Fitting a nanobody to a DUF4443 protein from Thermofilum

A surface that mixes acidic, basic and nonpolar side chains poses an awkward chemical problem: a binder must cover the greasy parts without stripping water from charges it cannot pair. The target here, a DUF4443 domain-containing protein from Thermofilum, presents such a surface across helices, loops and strand. The binder is a nanobody. All structures and effects on binding below come from computation, not experiment.

Target sequence: MSTGSSKTYLSFLLFLYVSGGYVSRKTLSSELGLGEGVVRSHLRFLNERGLVRSVRAGNALTDSGRNGVRGLLEAMSAKRLGLAPAWELNAREAVYVLLHGYPPAENVVKLRDEAVREGADGAVIAVFDGGKFRLPPGGEDLCSYAPRLCGEVLGEAEEEDCLLVVFGERLGAAVKGLVGILLSEKAPWRPSLLESLELLLRS

Starting nanobody: QVQLVESGGGLVQAGGSLRLSCAASGSDISLDSSGWYRQAPGKQRELVAAILLNGIIKYADSVKGRFTLSRDNAKNTVYLQMNSLKPEDTAVYYCNVKSVRSYWGQGTQVTVSS

Numbering runs sequentially along each chain rather than following an antibody scheme. Each round edits the template, meaning the best design so far, and is compared with it. Edited residues always belong to the binder.

Round 1 tries D32->Q in CDR1, where the aspartate forms a salt bridge with target R70. The predicted verdict is strongly destabilizing for binding. The variant has no reliable pose, so its contacts are unknown, but glutamine is longer and uncharged, and the lost charge pair is a plausible cause.

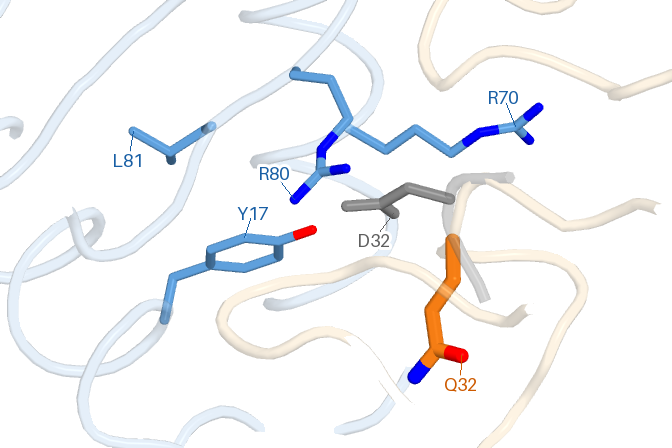
D32->Q near target Y17, R70 and R80, with the old side chain gray, the new one orange and target residues blue. Each close-up shows one of several predicted models, with close polar atoms joined by dashes; a bond that most other predictions lack is treated as absent in the text.

Round 2 makes S102->I in CDR3, replacing a serine that hydrogen-bonds to target E152. The edit renders the binder less potent in the prediction. No dependable placement emerges. Isoleucine has no hydroxyl to offer and probably puts hydrocarbon beside a carboxylate.

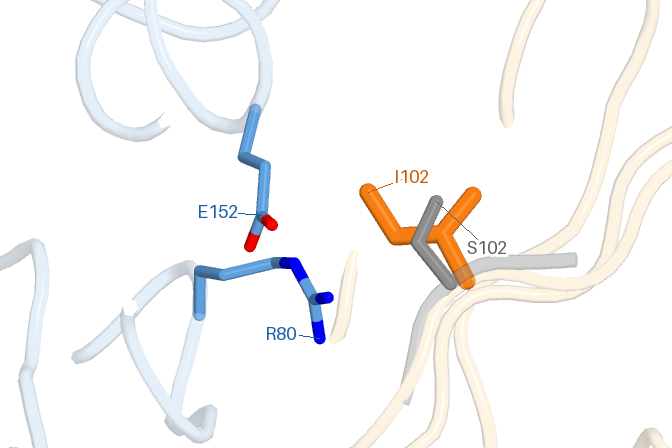
S102->I beside target R80 and E152.

Round 3 tests S33->F in CDR1. The serine only grazes target R80 and E156. The modelled complex is likely looser than with the template, and its geometry is uncertain. An aromatic ring may be too bulky and nonpolar for a spot between two charges.

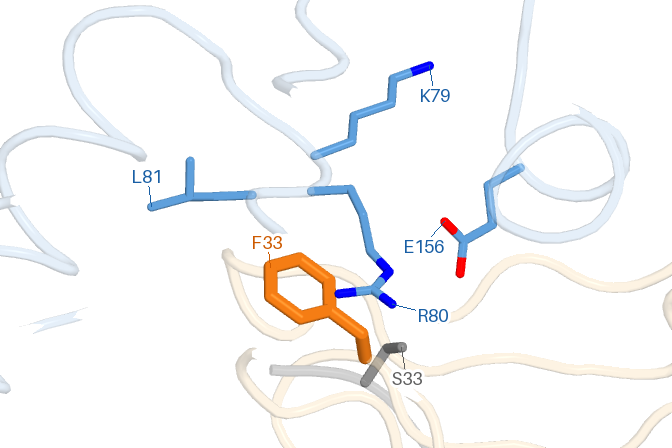
S33->F among target K79, R80, L81 and E156.

Round 4 combines D32->L with L53->A. D32 pairs with target R70, while L53 in CDR2 rests against target L73 and K79. For this pair, predicted binding is much lower. The variant finds no convincing pose. It gives up both a charge and nonpolar bulk, and their shares cannot be separated.

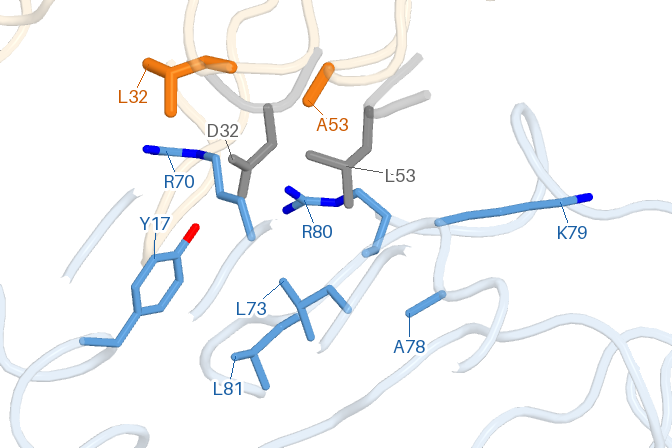
D32->L and L53->A laid onto the template's pose, near target R70, L73 and K79.

Round 5 brings S99->N to CDR3, where the serine's backbone hydrogen-bonds to target R80. When this edit enters the template, predicted binding improves. N99 keeps that bond, and binder D32 gains a salt bridge with R80. The benefit may be indirect, through a small shift in how the loops sit. N99 joins the template.

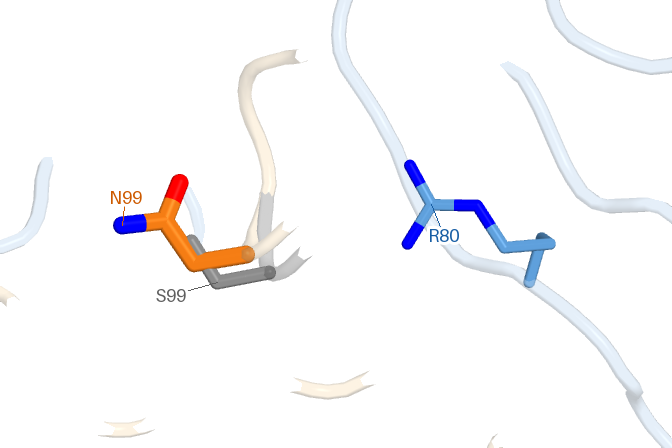
S99->N beside target R80.

Round 6 pairs I29->D with L31->F in CDR1. I29 has no lasting target contact, and L31 just brushes target R70. Together they are expected to improve binding. Neither new residue holds a steady contact, the bridge from binder D32 to target R80 disappears, and binder K98 now lies near the like charge of R80. These contacts do not explain the gain, and neither edit can be credited alone. Both are carried forward.

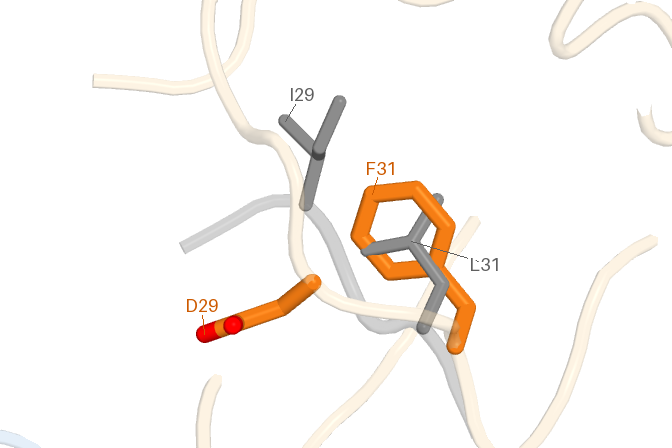
I29->D and L31->F, with no target residue close enough to draw.

Round 7 tries K98->R and V100->T in CDR3. K98 lies against target R80 and forms a salt bridge with target E156. V100 touches target Y17 and V18, and its backbone bonds to that of target L83. The computed verdict is sharply destabilizing, with no trustworthy pose. A larger cation may crowd R80, or a hydroxyl may be unwelcome on the nonpolar patch.

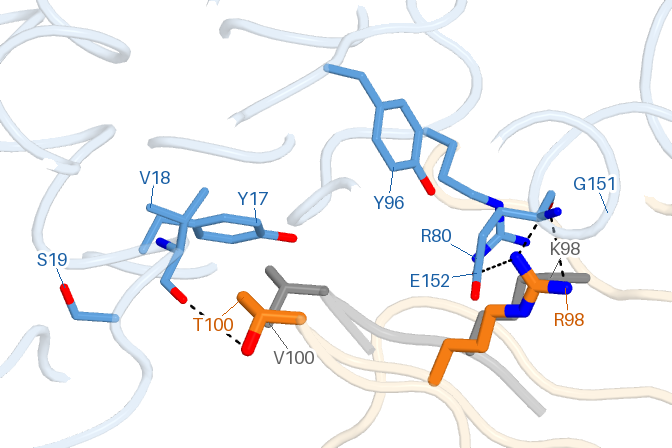
K98->R and V100->T near target Y17, V18, R80 and E152.

Round 8 makes L52->I in CDR2, where the leucine leans on target E156. This is predicted to render the binder less potent. I52 still touches E156 and binder N54 now meets target E74, but binder K98 loses its bridge to E156, along with its closeness to the charge of R80. Moving the branch point nearer the backbone may disturb the neighbouring charge pair.

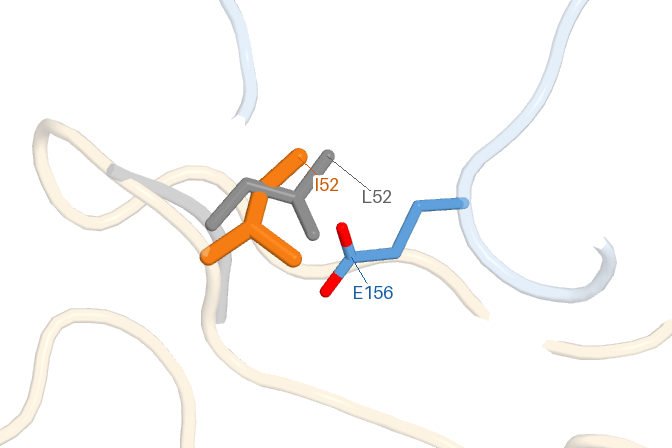
L52->I against target E156.

Round 9 tests V100->E, replacing the valine that contacts target Y17 and V18 and bonds to the L83 backbone. The modelled complex is likely far looser than with the template. E100 still touches V18 and forms a salt bridge with target R66, but the Y17 contact and the backbone bond are gone. A new charge pair apparently cannot repay their loss.

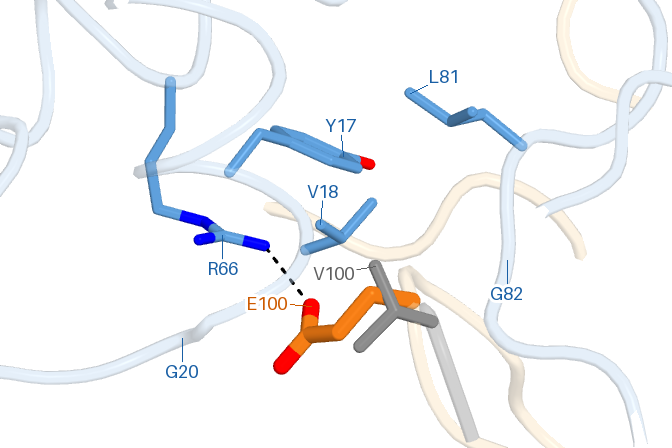
V100->E near target Y17, V18 and R66.

Round 10 combines S34->T with the reversion N99->S. S34 makes no steady contact, and N99 has its backbone bond to target R80. For this pair, predicted binding is about steady. T34 stays out of contact, and S99 only skims target R80 and L81. Binder S30 loses a backbone bond to target R70, and binder K98 its bridge to E156. These losses do not explain a level result, which leaves some doubt about how much N99 matters in this setting. The template is unchanged.

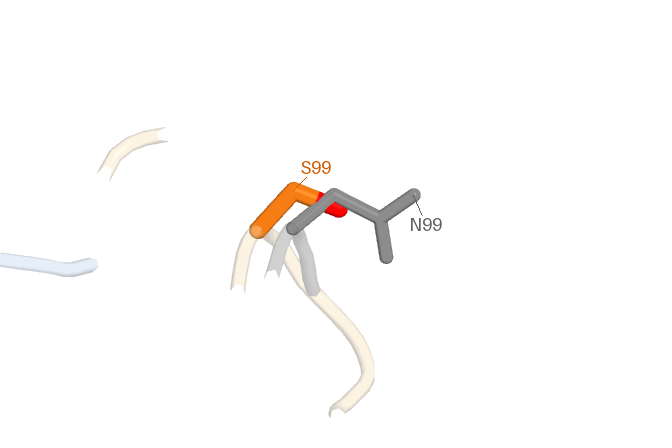
N99->S, with no target residue close enough to draw.

Round 11 brings D32->N and K98->E. In this template, D32 hydrogen-bonds to target Y17 as well as pairing with R70, and K98 sits against R80 while pairing with E156. When both edits are introduced, predicted binding declines steeply, and the pose becomes unreliable. Glutamate might seem suited to R80, but it would also face the acidic E156, while asparagine gives up the charge that pairs with R70. Either could be responsible.

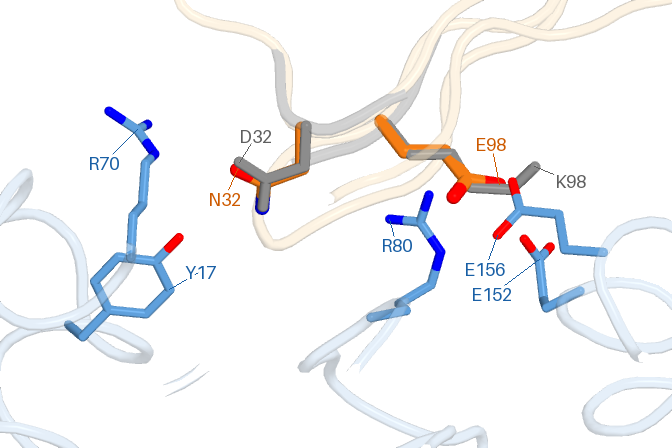
D32->N and K98->E laid onto the template's pose, near target R70, R80, E152 and E156.

Round 12 makes V100->I, adding a carbon to the residue that meets target Y17, V18 and the L83 backbone. It is expected to weaken binding. I100 keeps those contacts, but binder R101 no longer rests on L83. The extra bulk may nudge the loop outward.

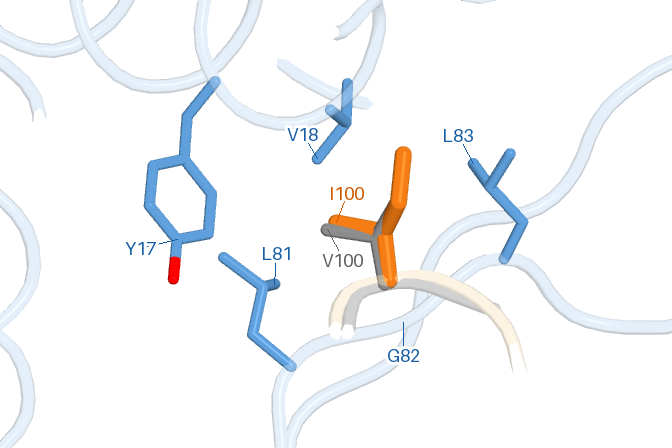
V100->I near target Y17, V18 and L83.

Round 13 tries L53->P, where the leucine now lies against target R70, L73 and K79. The predicted verdict is heavily destabilizing. P53 makes only glancing contact with target K79, R80 and E156. Binder D32 gains a bridge to R80 and binder K98 a bond to the target E152 backbone, but binder S30 loses its hydrogen bonds to R70, and D32 its bond to Y17. Proline probably lacks the reach to cover L73 and may also distort CDR2.

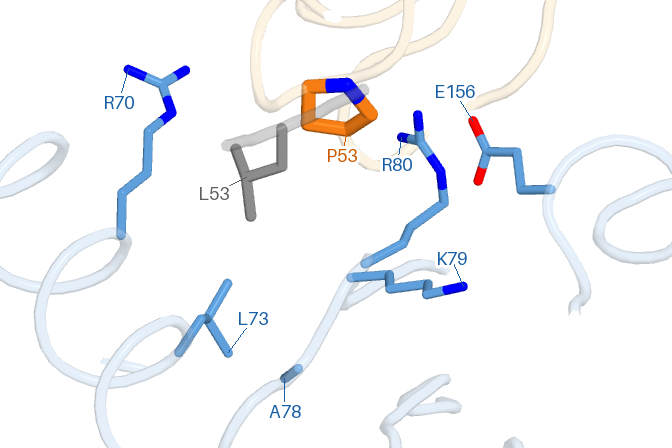
L53->P near target R70, L73, K79 and R80.

Round 14 pairs S30->W with L52->K. S30 hydrogen-bonds to target R70 through both backbone and side chain, and L52 touches target E156. In the model, the pair renders the binder far less potent. No credible pose results. Tryptophan removes the hydroxyl, and lysine adds a charge close to the target's basic strand, but the cause remains unassigned.

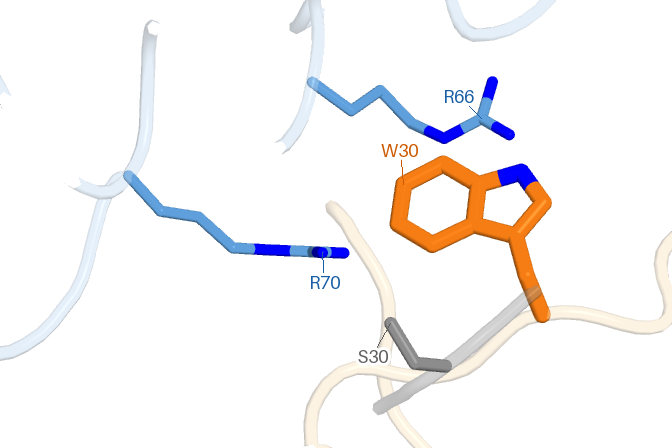
S30->W near target R66 and R70.

Round 15 tests S33->N. In the present template, the serine hydrogen-bonds to target R80 and E156. The modelled complex is likely much tighter than with the template. N33 keeps a bond to E156 and reaches the backbone of target K79. Binder L52 now touches K79, while binder L53 forms a backbone-to-backbone bond with it and trades contact with R70 for R80. Binder R101 leaves target L83. An amide, unlike the phenylalanine tried earlier, can link polar groups on both sides, and it seems to settle CDR2 against the target strand. N33 enters the template.

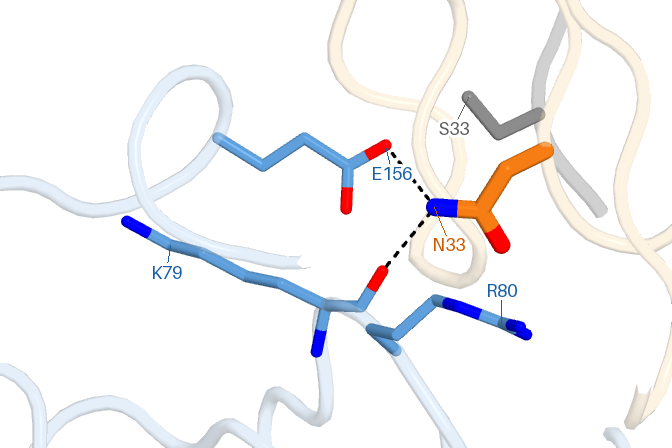
S33->N among target K79, R80 and E156.

Round 16 makes L53->V. The leucine contacts target L73, K79 and R80 and bonds to the K79 backbone. For this edit, predicted binding is far lower. V53 still touches L73 and K79 but loses R80 and the backbone bond. As with proline, the shorter residue suggests that leucine's length and shape matter.

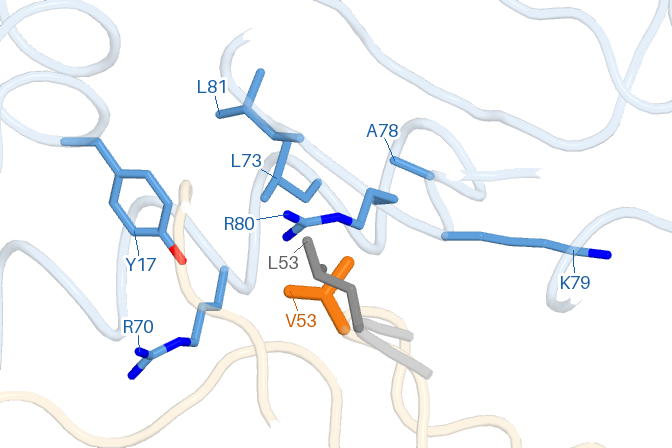
L53->V near target L73, K79 and R80.

Round 17 brings N54->P to CDR2. N54 rests on target A78, and their backbones are hydrogen-bonded. When the edit is introduced, predicted binding falls sharply. P54 touches target E74 instead, binder L53 loses R80, and binder K98 loses a bond to the target E152 backbone. Proline has no backbone NH and restricts the chain, which probably breaks the pairing with A78.

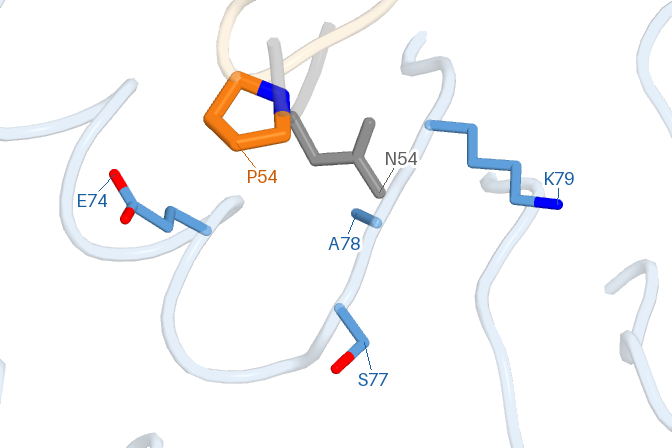
N54->P near target E74, S77, A78 and K79.

Round 18 combines S34->M with V100->A. S34 has no stable contact, while V100 now touches target V18 and L83 and bonds to the L83 backbone. The pair is expected to leave binding about as is. M34 remains uninvolved, A100 preserves the valine's contacts, and binder R101 returns to L83. A small nonpolar residue may suffice here, although alanine is not tested alone. The template stays.

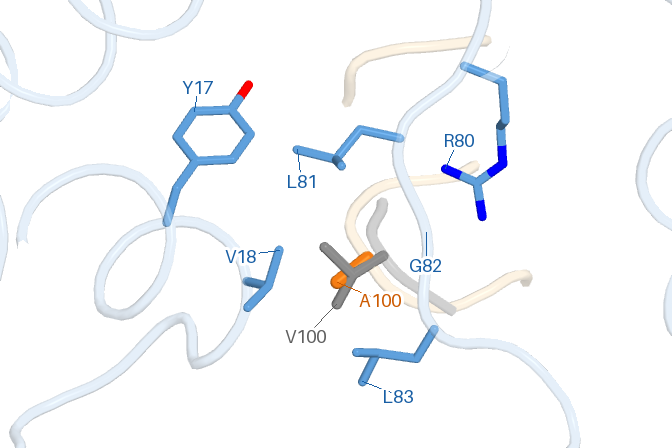
V100->A near target Y17, V18 and L83.

The best design carries I29->D, L31->F, S33->N and S99->N. Its predicted binding is far stronger than that of the start, and its interface is modelled with confidence.

Final nanobody: QVQLVESGGGLVQAGGSLRLSCAASGSDDSFDNSGWYRQAPGKQRELVAAILLNGIIKYADSVKGRFTLSRDNAKNTVYLQMNSLKPEDTAVYYCNVKNVRSYWGQGTQVTVSS

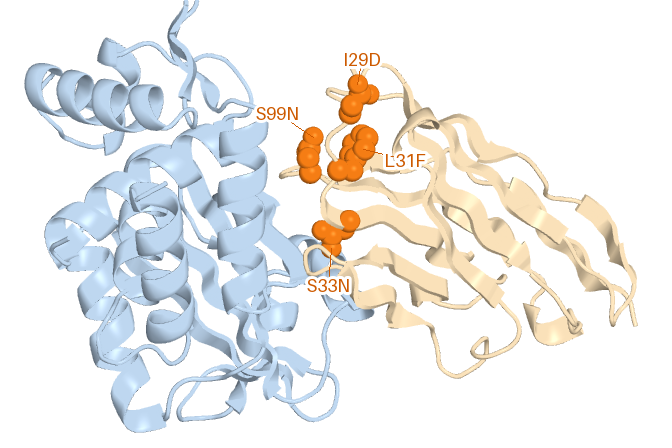
The whole final complex, with the target pale blue, the binder pale orange and side chains that differ from the start as orange spheres.

The predictions favor a binder that pairs its backbone with the target's at A78, K79 and L83, using binder positions 54, 53 and 100. They favor a full leucine at 53 to cover target L73, K79 and R80, leucine over isoleucine at 52, and a compact nonpolar residue at 100 against target V18 and L83. On the polar side, they favor aspartate at 32 for target R70 and Y17, and asparagine at 33 to link the K79 backbone with E156. Lysine at 98 pairs with E156 in the best design, though it is never edited alone. Binder L47 and K58, which meet the target around G155 to E158, remain untested, and the case for D29, F31 and N99 is less clear chemically.

The predictions argue against proline at 53 or 54, a shorter side chain at 53, loss of the acid at 32, bulky hydrophobic residues at 33 or 102, and a negative charge or extra bulk at 100. On this surface, a new salt bridge appears to be a poor trade for established backbone pairing and close nonpolar fit.